# Minibinder mutations against UPF0234 protein BGO89_04340

Target, UPF0234 protein BGO89_04340: MASSYSFDIICEVDLQEADNAVNQARKEIEHRYDLRGSNCTIELMKTERQIILKADGEHFITAAGEIMRSKMIKRGISVLALDEQKPEQMGGKSVRQVVGLKNGLSKEDAKKITTLIKDSKLKVTAQIQDEKVRVTGKDKDELQAVMTLVRGADLGFPVQFENMR

Starting binder: SIAEYAKRQMKILIRQMFEVIEKLKEAKKKGEPGAEIQRLQDELDVLYPQYVYYKNMYKAAIAQ

Computed backbone of the complex, before any changes:
């Protein structure tokens, strides 16, 4: 049928690992003496693909955020996958911060990848499909070269390589 | 400059952590022993505080 090889370049956060990281962060927040009285909470909203941090003070949000990032890394979630919004005052001393989890490549990010691959002159075709980039080529070594190129690039967002054929 | 140095170190550490994260995901997918999973997680525990150190250095440098 096809005499070519392909793979997909995606940007995805594993929600089960994110949930594990949030649970670990919540446990540490609850045990930290310096966070007593902060009313600090962390919750994962799986449907919205968001983490919500709340606390009675911006410095508590900062501390909770660092705990969160530490647990995310340990579960294999890059800090580049976290879209941390500006903390917002909620009234009184309460502060709320939304942290988005990247899900899919934006059109801008996908173009950054396809441009990188095009400029490399490697013998492959890179095609934006929805929220991913599909790379197709006849030479398996060229496809491996694309993966190496993309891994080494300073993209500003994490990627995964999947669907190897 | 101090800011440029810190930023460069952050990029290096992001790349190093990305490599370990890929290995960790592959090890979990292959069902590697818990000791190997822990070893990779320990590697991230070494790298991440270093990244935070340079991130804070960068923030201080751009704030003056």
């Amino acid at each position: 049928m096809a005499s070519s090889y392909s793979f997909d370049i995606i940007c995805e956060v594993d929600l089960q690992e994110a949930d594990n990281a949030v649970n670990q962060a919540r446990k540490e927040i609850e045990h930290r003496y310096d966070l007593r009285g902060s009313n600090c909470t962390i919750e994962l909203m799986k449907t919205e693909r968001q983490i919500i941090l709340k606390a009675d003070g911006e410095h508590f949000i900062t501390a909770a955020g660092e705990i969160m990032r530490s647990k995310m890394i340990k579960r294999g979630i890059s800090v580049l996958a976290l879209d941390e919004q500006k903390p917002e005052q909620m009234g009184g001393k309460s502060v709320r911060q939304v942290v988005g989890l990247k899900n899919g490549l934006s059109k801008e990010d996908a173009k950054k990848i396809t441009t990188l691959i095009k400029d490399s002159k490697l013998k492959v075709t890179a095609q934006i499909q929805d929220e991913k980039v599909r790379v197709t080529g006849k030479d398996k070594d060229e496809l491996q070269a694309v993966m190496t190129l993309v891994r080494g690039a300073d993209l500003g967002f994490p990627v995964q390589f999947e669907n190897m054929r | 400059s101090i800011a440029e140095y810190a930023k460069r170190q952050m990029k290096i550490l992001i790349r190093q952590m990305f490599e370990v994260i890929e290995k960790l995901k592959e090890a979990k997918k292959k069902g590697e022993p818990g000791a190997e999973i822990q070893r990779l997680q320990d590697e991230l525990d070494v790298l991440y505080p270093q990244y935070v150190y340079y991130k804070n250095m960068y923030k201080a440098a751009i704030a003056q």

All structures and binding effects described here are computed, not measured.

## Mutant 1: p.Ile14Trp and p.Leu24Asn

Both mutations sit in binder helix 1. Ile14 rests against target Leu80, while Leu24 grazes target Lys74 and Gly76.

Predicted binding drops sharply, and the starting design stays. The mutant cannot be placed reliably on the target. Tryptophan may be too bulky beside Leu80, but either mutation could be responsible.

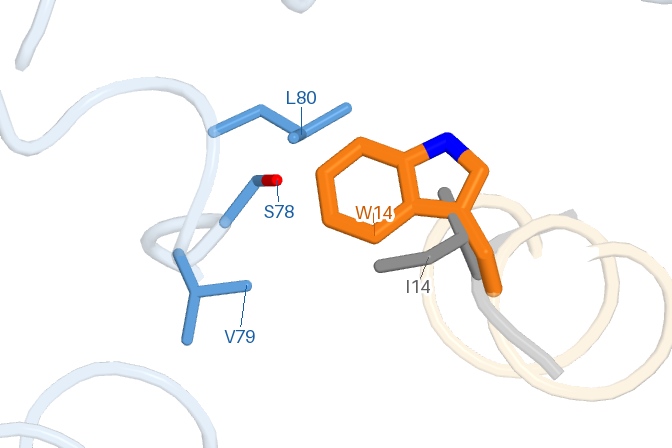
p.Ile14Trp overlaid on the earlier pose near target Ser78, Val79 and Leu80, with the old side chain gray, the new one orange and target residues blue. In every panel, a dashed line is a polar contact in that particular model; the text counts only contacts that most of the models share.

## Mutant 2: p.Gln41Glu and p.Lys55Arg

In binder helix 2, Gln41 lies against target Lys74 and hydrogen-bonds to its backbone. Binder Lys55 forms a salt bridge with target Glu66, near the positive Arg69.

Relative to the starting design, the pair weakens the modelled interaction and is dropped. Glu41 only brushes Lys74, and Arg55 pairs with target Glu84 instead of Glu66. Packing also shifts along helix 1. Glutamate lacks glutamine's hydrogen-bond donor, which may contribute.

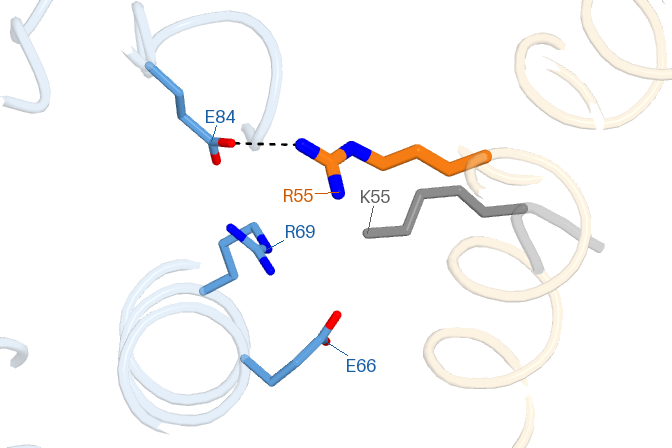
p.Lys55Arg with target Glu66, Arg69 and Glu84.

## Mutant 3: p.Phe18Leu

Phe18, in binder helix 1, packs against target Arg151 and Val159.

In short, binding is expected to be much better, and this becomes the best design so far. Leu18 lightly touches target Ser78, Leu80 and Pro158, while binder Arg15 gains packing against target Gly152. These contacts hardly explain so large a gain; perhaps the smaller side chain lets the helix settle more comfortably.

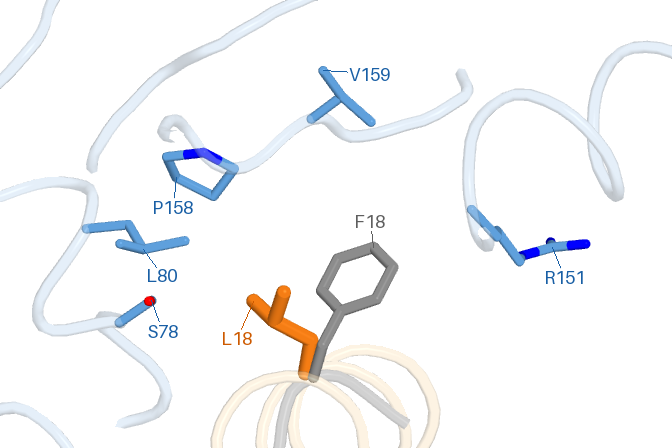
p.Phe18Leu among target Ser78, Leu80, Arg151, Pro158 and Val159.

## Mutant 4: p.Lys55Arg

Binder Lys55, paired with target Glu66 and close to Arg69, now changes on its own.

This binder is a weaker predicted hit than the best design so far, so lysine stays. Arg55 again turns to target Glu84 and remains near Arg69. Binder Tyr48 loses its hydrogen bond to Glu66, and binder Lys28 its salt bridge to target Glu17. Keeping the charge seems insufficient when the longer side chain switches partners.

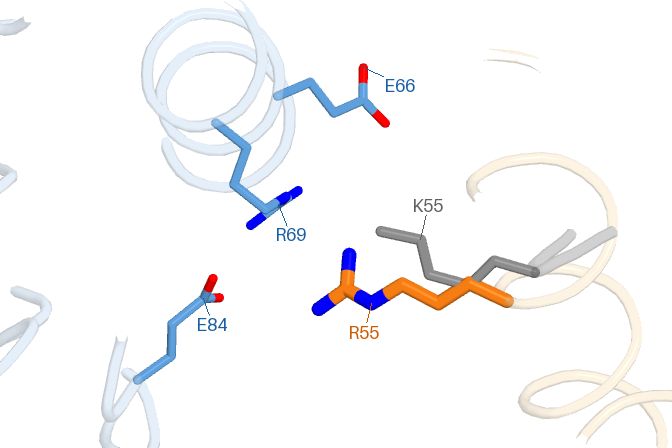
p.Lys55Arg beside target Glu66, Arg69 and Glu84.

## Mutant 5: p.Glu22Gln

Glu22, in binder helix 1, makes a salt bridge with target Arg151. Glutamine has a similar shape but no charge.

The computed verdict is destabilizing for binding, and the mutation is set aside. Gln22 contacts target Gln160 and hydrogen-bonds to the backbone of target Phe161, while binder Tyr48 loses its hydrogen bond to target Glu66. The new contacts probably cannot replace the charge pair.

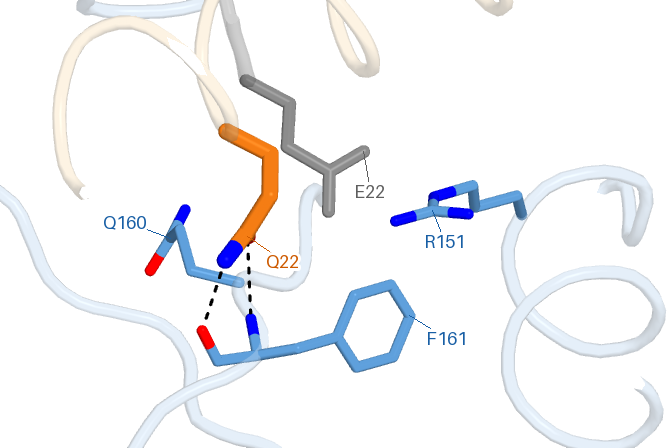
p.Glu22Gln with target Arg151, Gln160 and Phe161.

## Mutant 6: p.Ile14Leu and p.Leu44Ile

Ile14 in binder helix 1 meets target Leu80, and Leu44 in helix 2 meets target Ile73. Each mutation only moves a side-chain branch.

Together they severely compromise predicted affinity, and neither is kept. No trustworthy bound arrangement emerges. Since size and hydrophobicity are preserved, exact shape may matter at one or both positions.

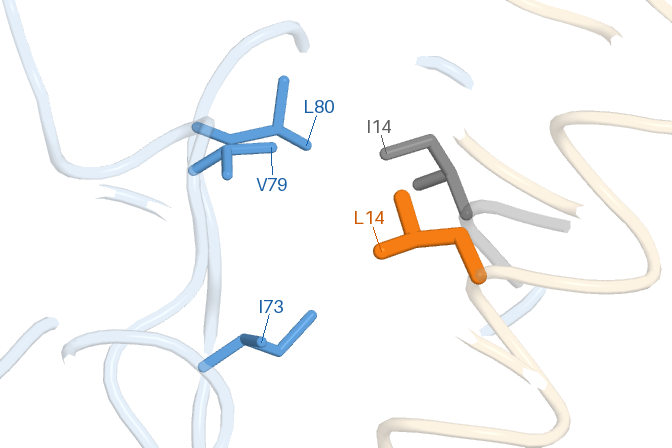
p.Ile14Leu with target Ile73, Val79 and Leu80.

## Mutant 7: p.Lys25Leu

Lys25, in binder helix 1, has only glancing contact with target Glu12, Gly76 and Gln160.

Computed binding goes far down, so leucine is rejected. The binder's position on the target becomes uncertain. The faint original contacts do not explain this, though a site beside charged and polar groups may prefer a polar side chain.

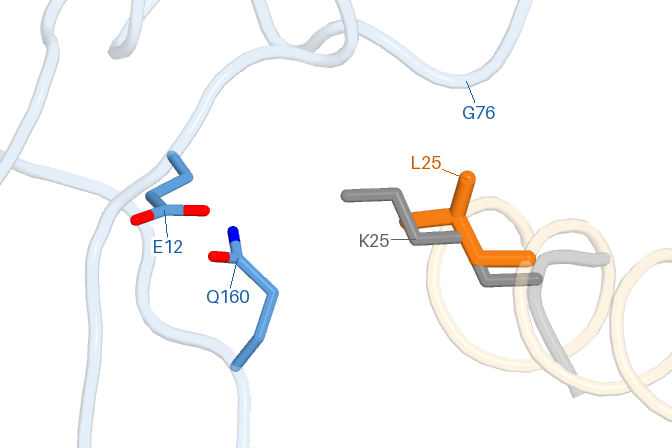
p.Lys25Leu overlaid on the earlier pose, with target Glu12, Gly76 and Gln160.

## Mutant 8: p.Leu24Lys

Leu24, in binder helix 1, skims target Lys74, Arg75 and Gly76.

Compared with the best design so far, p.Leu24Lys makes the predicted interaction much weaker and is discarded. There is no dependable complex to inspect. A plausible cause is repulsion between the new positive charge and target Lys74 and Arg75.

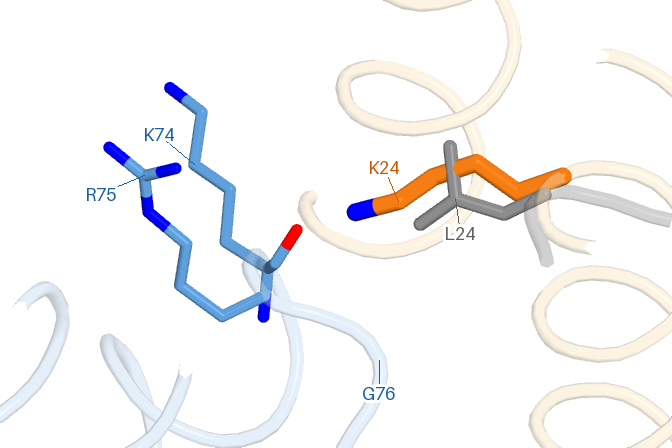
p.Leu24Lys overlaid on the earlier pose, with target Lys74, Arg75 and Gly76.

## Mutant 9: p.Asp45Glu

Asp45, in binder helix 2, sits against target Lys74 and forms a salt bridge with it. Glutamate is longer by one methylene group.

The prediction, in brief, is better binding, and Glu45 is carried forward alongside Leu18. It retains both the packing and the salt bridge, so the contacts leave the gain unexplained. The extra reach may let the charges meet with less strain.

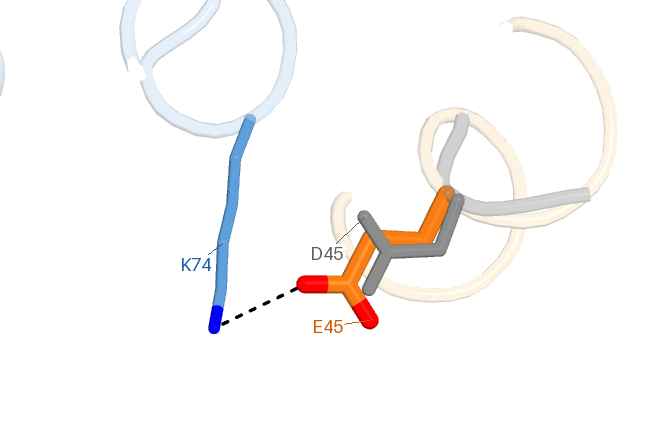
p.Asp45Glu beside target Lys74.

## Mutant 10: p.Lys28Ile

Lys28, in binder helix 1, forms a salt bridge with target Glu17.

With isoleucine, the binder is modelled as a far weaker hit than the best design so far, which stands. The mutant has no convincing placement on the target. Isoleucine cannot pair with Glu17, and that pairing may help orient the helix.

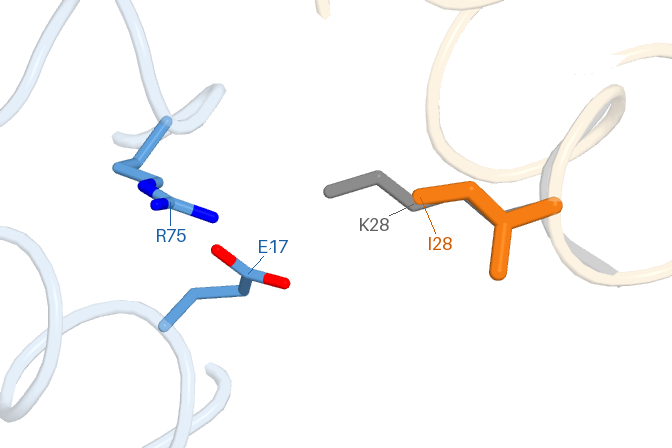
p.Lys28Ile overlaid on the earlier pose, with target Glu17 and Arg75.

## Mutant 11: p.Leu24Tyr and p.Lys25Gln

These neighbors in binder helix 1 make only light contact: Leu24 with target Lys74, Arg75 and Gly76, and Lys25 with target Glu12, Gly76 and Gln160.

The predicted verdict is stabilizing for binding, and both join the best design so far. Tyr24 hydrogen-bonds to target Glu17 and lies against Glu17, Arg75 and Gly76. Gln25 hydrogen-bonds to the Gly76 backbone. Turning loose contacts into specific ones probably helps, although neither mutation can be credited separately.

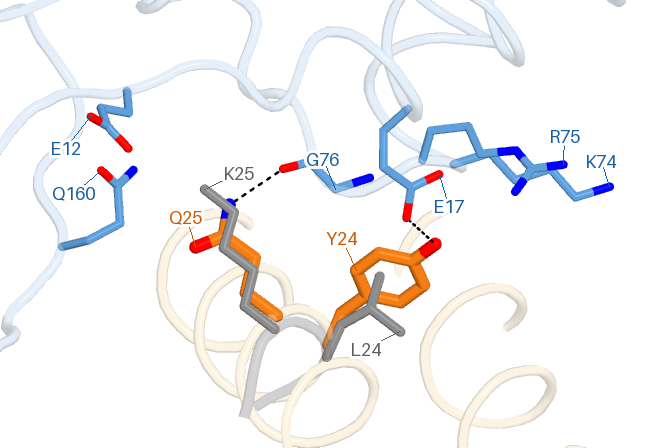
p.Leu24Tyr and p.Lys25Gln with target Glu12, Glu17, Lys74, Arg75, Gly76 and Gln160.

## Mutant 12: p.Met17Ile and p.Tyr24Trp

In binder helix 1, Met17 just reaches target Ile73. Binder Tyr24 covers target Glu17, Arg75 and Gly76 and hydrogen-bonds to Glu17.

The mutations greatly reduce expected affinity and are dropped. Ile17 still only grazes Ile73, and Trp24 keeps the packing without the hydrogen bond. Binder Gln41 loses packing against target Lys74, while binder Tyr48 trades packing against target Glu66 for Val79. The missing tyrosine hydroxyl may matter, but so may the branched side chain at position 17.

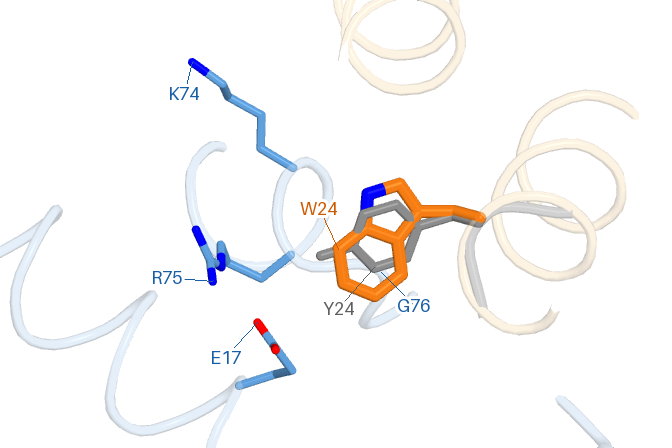
p.Tyr24Trp with target Glu17, Lys74, Arg75 and Gly76.

## Mutant 13: p.Glu22Arg and p.Gln41Leu

Glu22 in binder helix 1 packs and pairs with target Arg151. Gln41 in helix 2 rests on target Lys74 and hydrogen-bonds to its backbone.

Modelled binding falls steeply, and neither mutation is retained. Arg22 presses a like charge against Arg151, and Leu41 merely skims target Ile73 through Gly76. Binder Tyr24 and Gln25 lose their hydrogen bonds to the target. Charge repulsion and the loss of the Gln41 amide could both contribute.

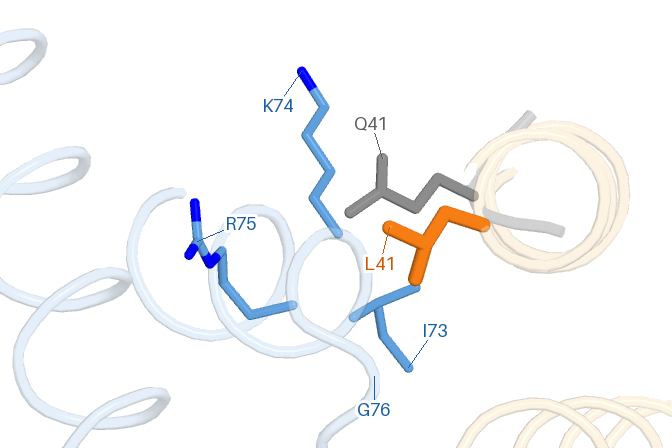
p.Gln41Leu with target Ile73, Lys74, Arg75 and Gly76.

## Mutant 14: p.Lys28Ile revisited

Binder Lys28 still pairs with target Glu17, close to Arg75, but binder Tyr24 now engages Glu17 as well.

Relative to the best design so far, the computed interaction is far weaker, so lysine remains. The binder adopts a different pose, with Ile28 against target Lys74. Tyr24 apparently cannot hold the original arrangement without the salt bridge.

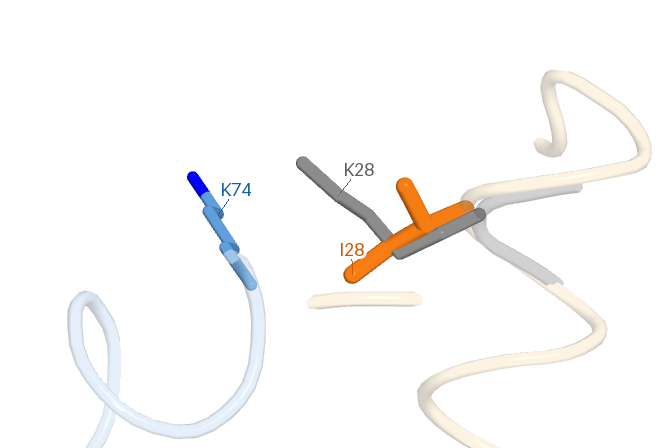
p.Lys28Ile near target Lys74, with the old binder overlaid on the new pose.

## Mutant 15: p.Ile14Lys

Ile14, in binder helix 1, makes a hydrophobic contact with target Leu80.

The short version is much worse predicted binding, and isoleucine stays. Lys14 only brushes target Asp154, and binder Lys11 loses its salt bridge to that residue. Binder Leu18 and Tyr51 lose their packing against target Pro158 and Val79, respectively. Placing a charge at this nonpolar site seems to loosen the wider interface.

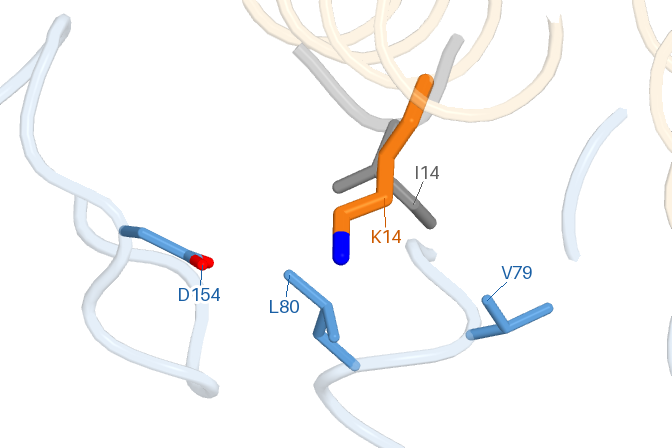
p.Ile14Lys with target Val79, Leu80 and Asp154.

## Mutant 16: p.Leu44Tyr

Leu44, in binder helix 2, nestles against Ile73 on a target helix.

The tyrosine-bearing binder is expected to be a much weaker hit than the best design so far and is not kept. How it would sit on the target is unresolved. The space beside Ile73 may be too tight for an aromatic ring and poorly suited to a hydroxyl.

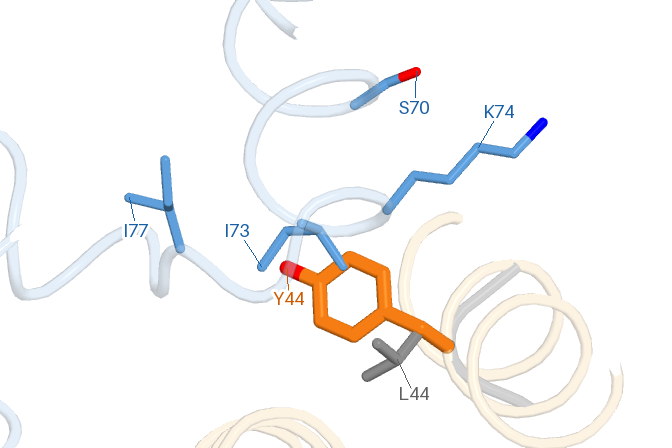
p.Leu44Tyr overlaid on the earlier pose, with target Ser70, Ile73, Lys74 and Ile77.

## Mutant 17: p.Lys28Arg

Lys28 links binder helix 1 to target Glu17 through a salt bridge, with target Arg75 nearby.

The computed verdict is roughly neutral for binding, and the best design so far keeps lysine. Arg28 preserves the salt bridge and stays near Arg75. Binder Lys29 gains a salt bridge to target Glu162 with no evident net benefit. Either positive side chain appears able to serve Glu17.

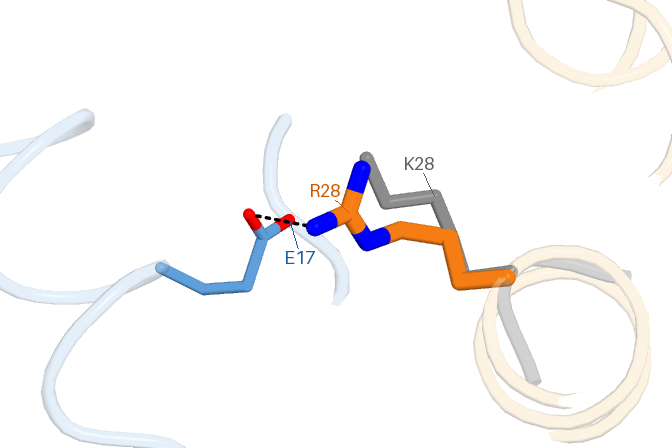
p.Lys28Arg beside target Glu17.

## Mutant 18: p.Lys28Glu

This mutation reverses the charge of binder Lys28, which pairs with target Glu17 but also lies near the positive Arg75.

The reversal heavily compromises predicted affinity and is discarded. The pose changes, and Glu28 packs and forms a salt bridge with target Lys74. Repulsion from Glu17 probably disfavors the earlier arrangement, and the new pairing does not seem to compensate.

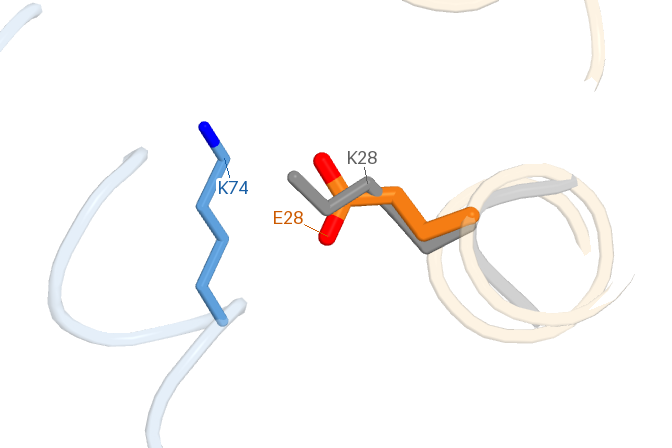
p.Lys28Glu near target Lys74, with the old binder overlaid on the new pose.

## The resulting design

The overall best design carries p.Phe18Leu, p.Leu24Tyr, p.Lys25Gln and p.Asp45Glu. It is predicted to bind far better than the start, with a confidently modelled interface.

Final binder: SIAEYAKRQMKILIRQMLEVIEKYQEAKKKGEPGAEIQRLQDELEVLYPQYVYYKNMYKAAIAQ

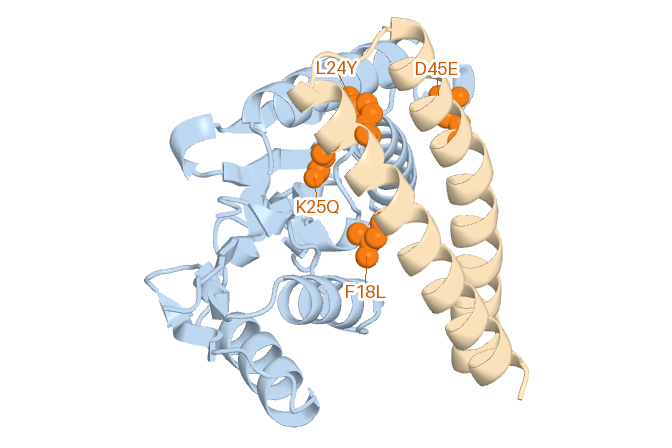
The whole final complex, with the target pale blue, the binder pale orange and side chains that differ from the start as orange spheres.

## What this target wants from a binder

The predictions favor medium-sized aliphatic side chains at the hydrophobic contacts: binder Ile14 on target Leu80, Leu18 by Pro158, and Leu44 on Ile73.

They also favor complementary charges: binder Glu22 for target Arg151, Glu45 for Lys74, Lys55 for Glu66, and lysine or arginine at position 28 for Glu17. Binder Tyr24, Gln25 and Gln41 supply hydrogen bonds to target Glu17 and the backbones of Gly76 and Lys74, respectively, though their individual contributions are not isolated. Binder Lys11, Arg15, Ile21, Tyr48 and Tyr51 also line the interface, but no mutant tests their preferences.

The predictions argue against lysine at binder positions 14 or 24, phenylalanine at 18, tyrosine at 44, leucine at 25, and removing or reversing the charges at 22 and 28. Even conservative swaps depend on the site: arginine in place of lysine preserves predicted binding at 28, where it keeps its partner, and weakens it at 55, where it leaves target Glu66.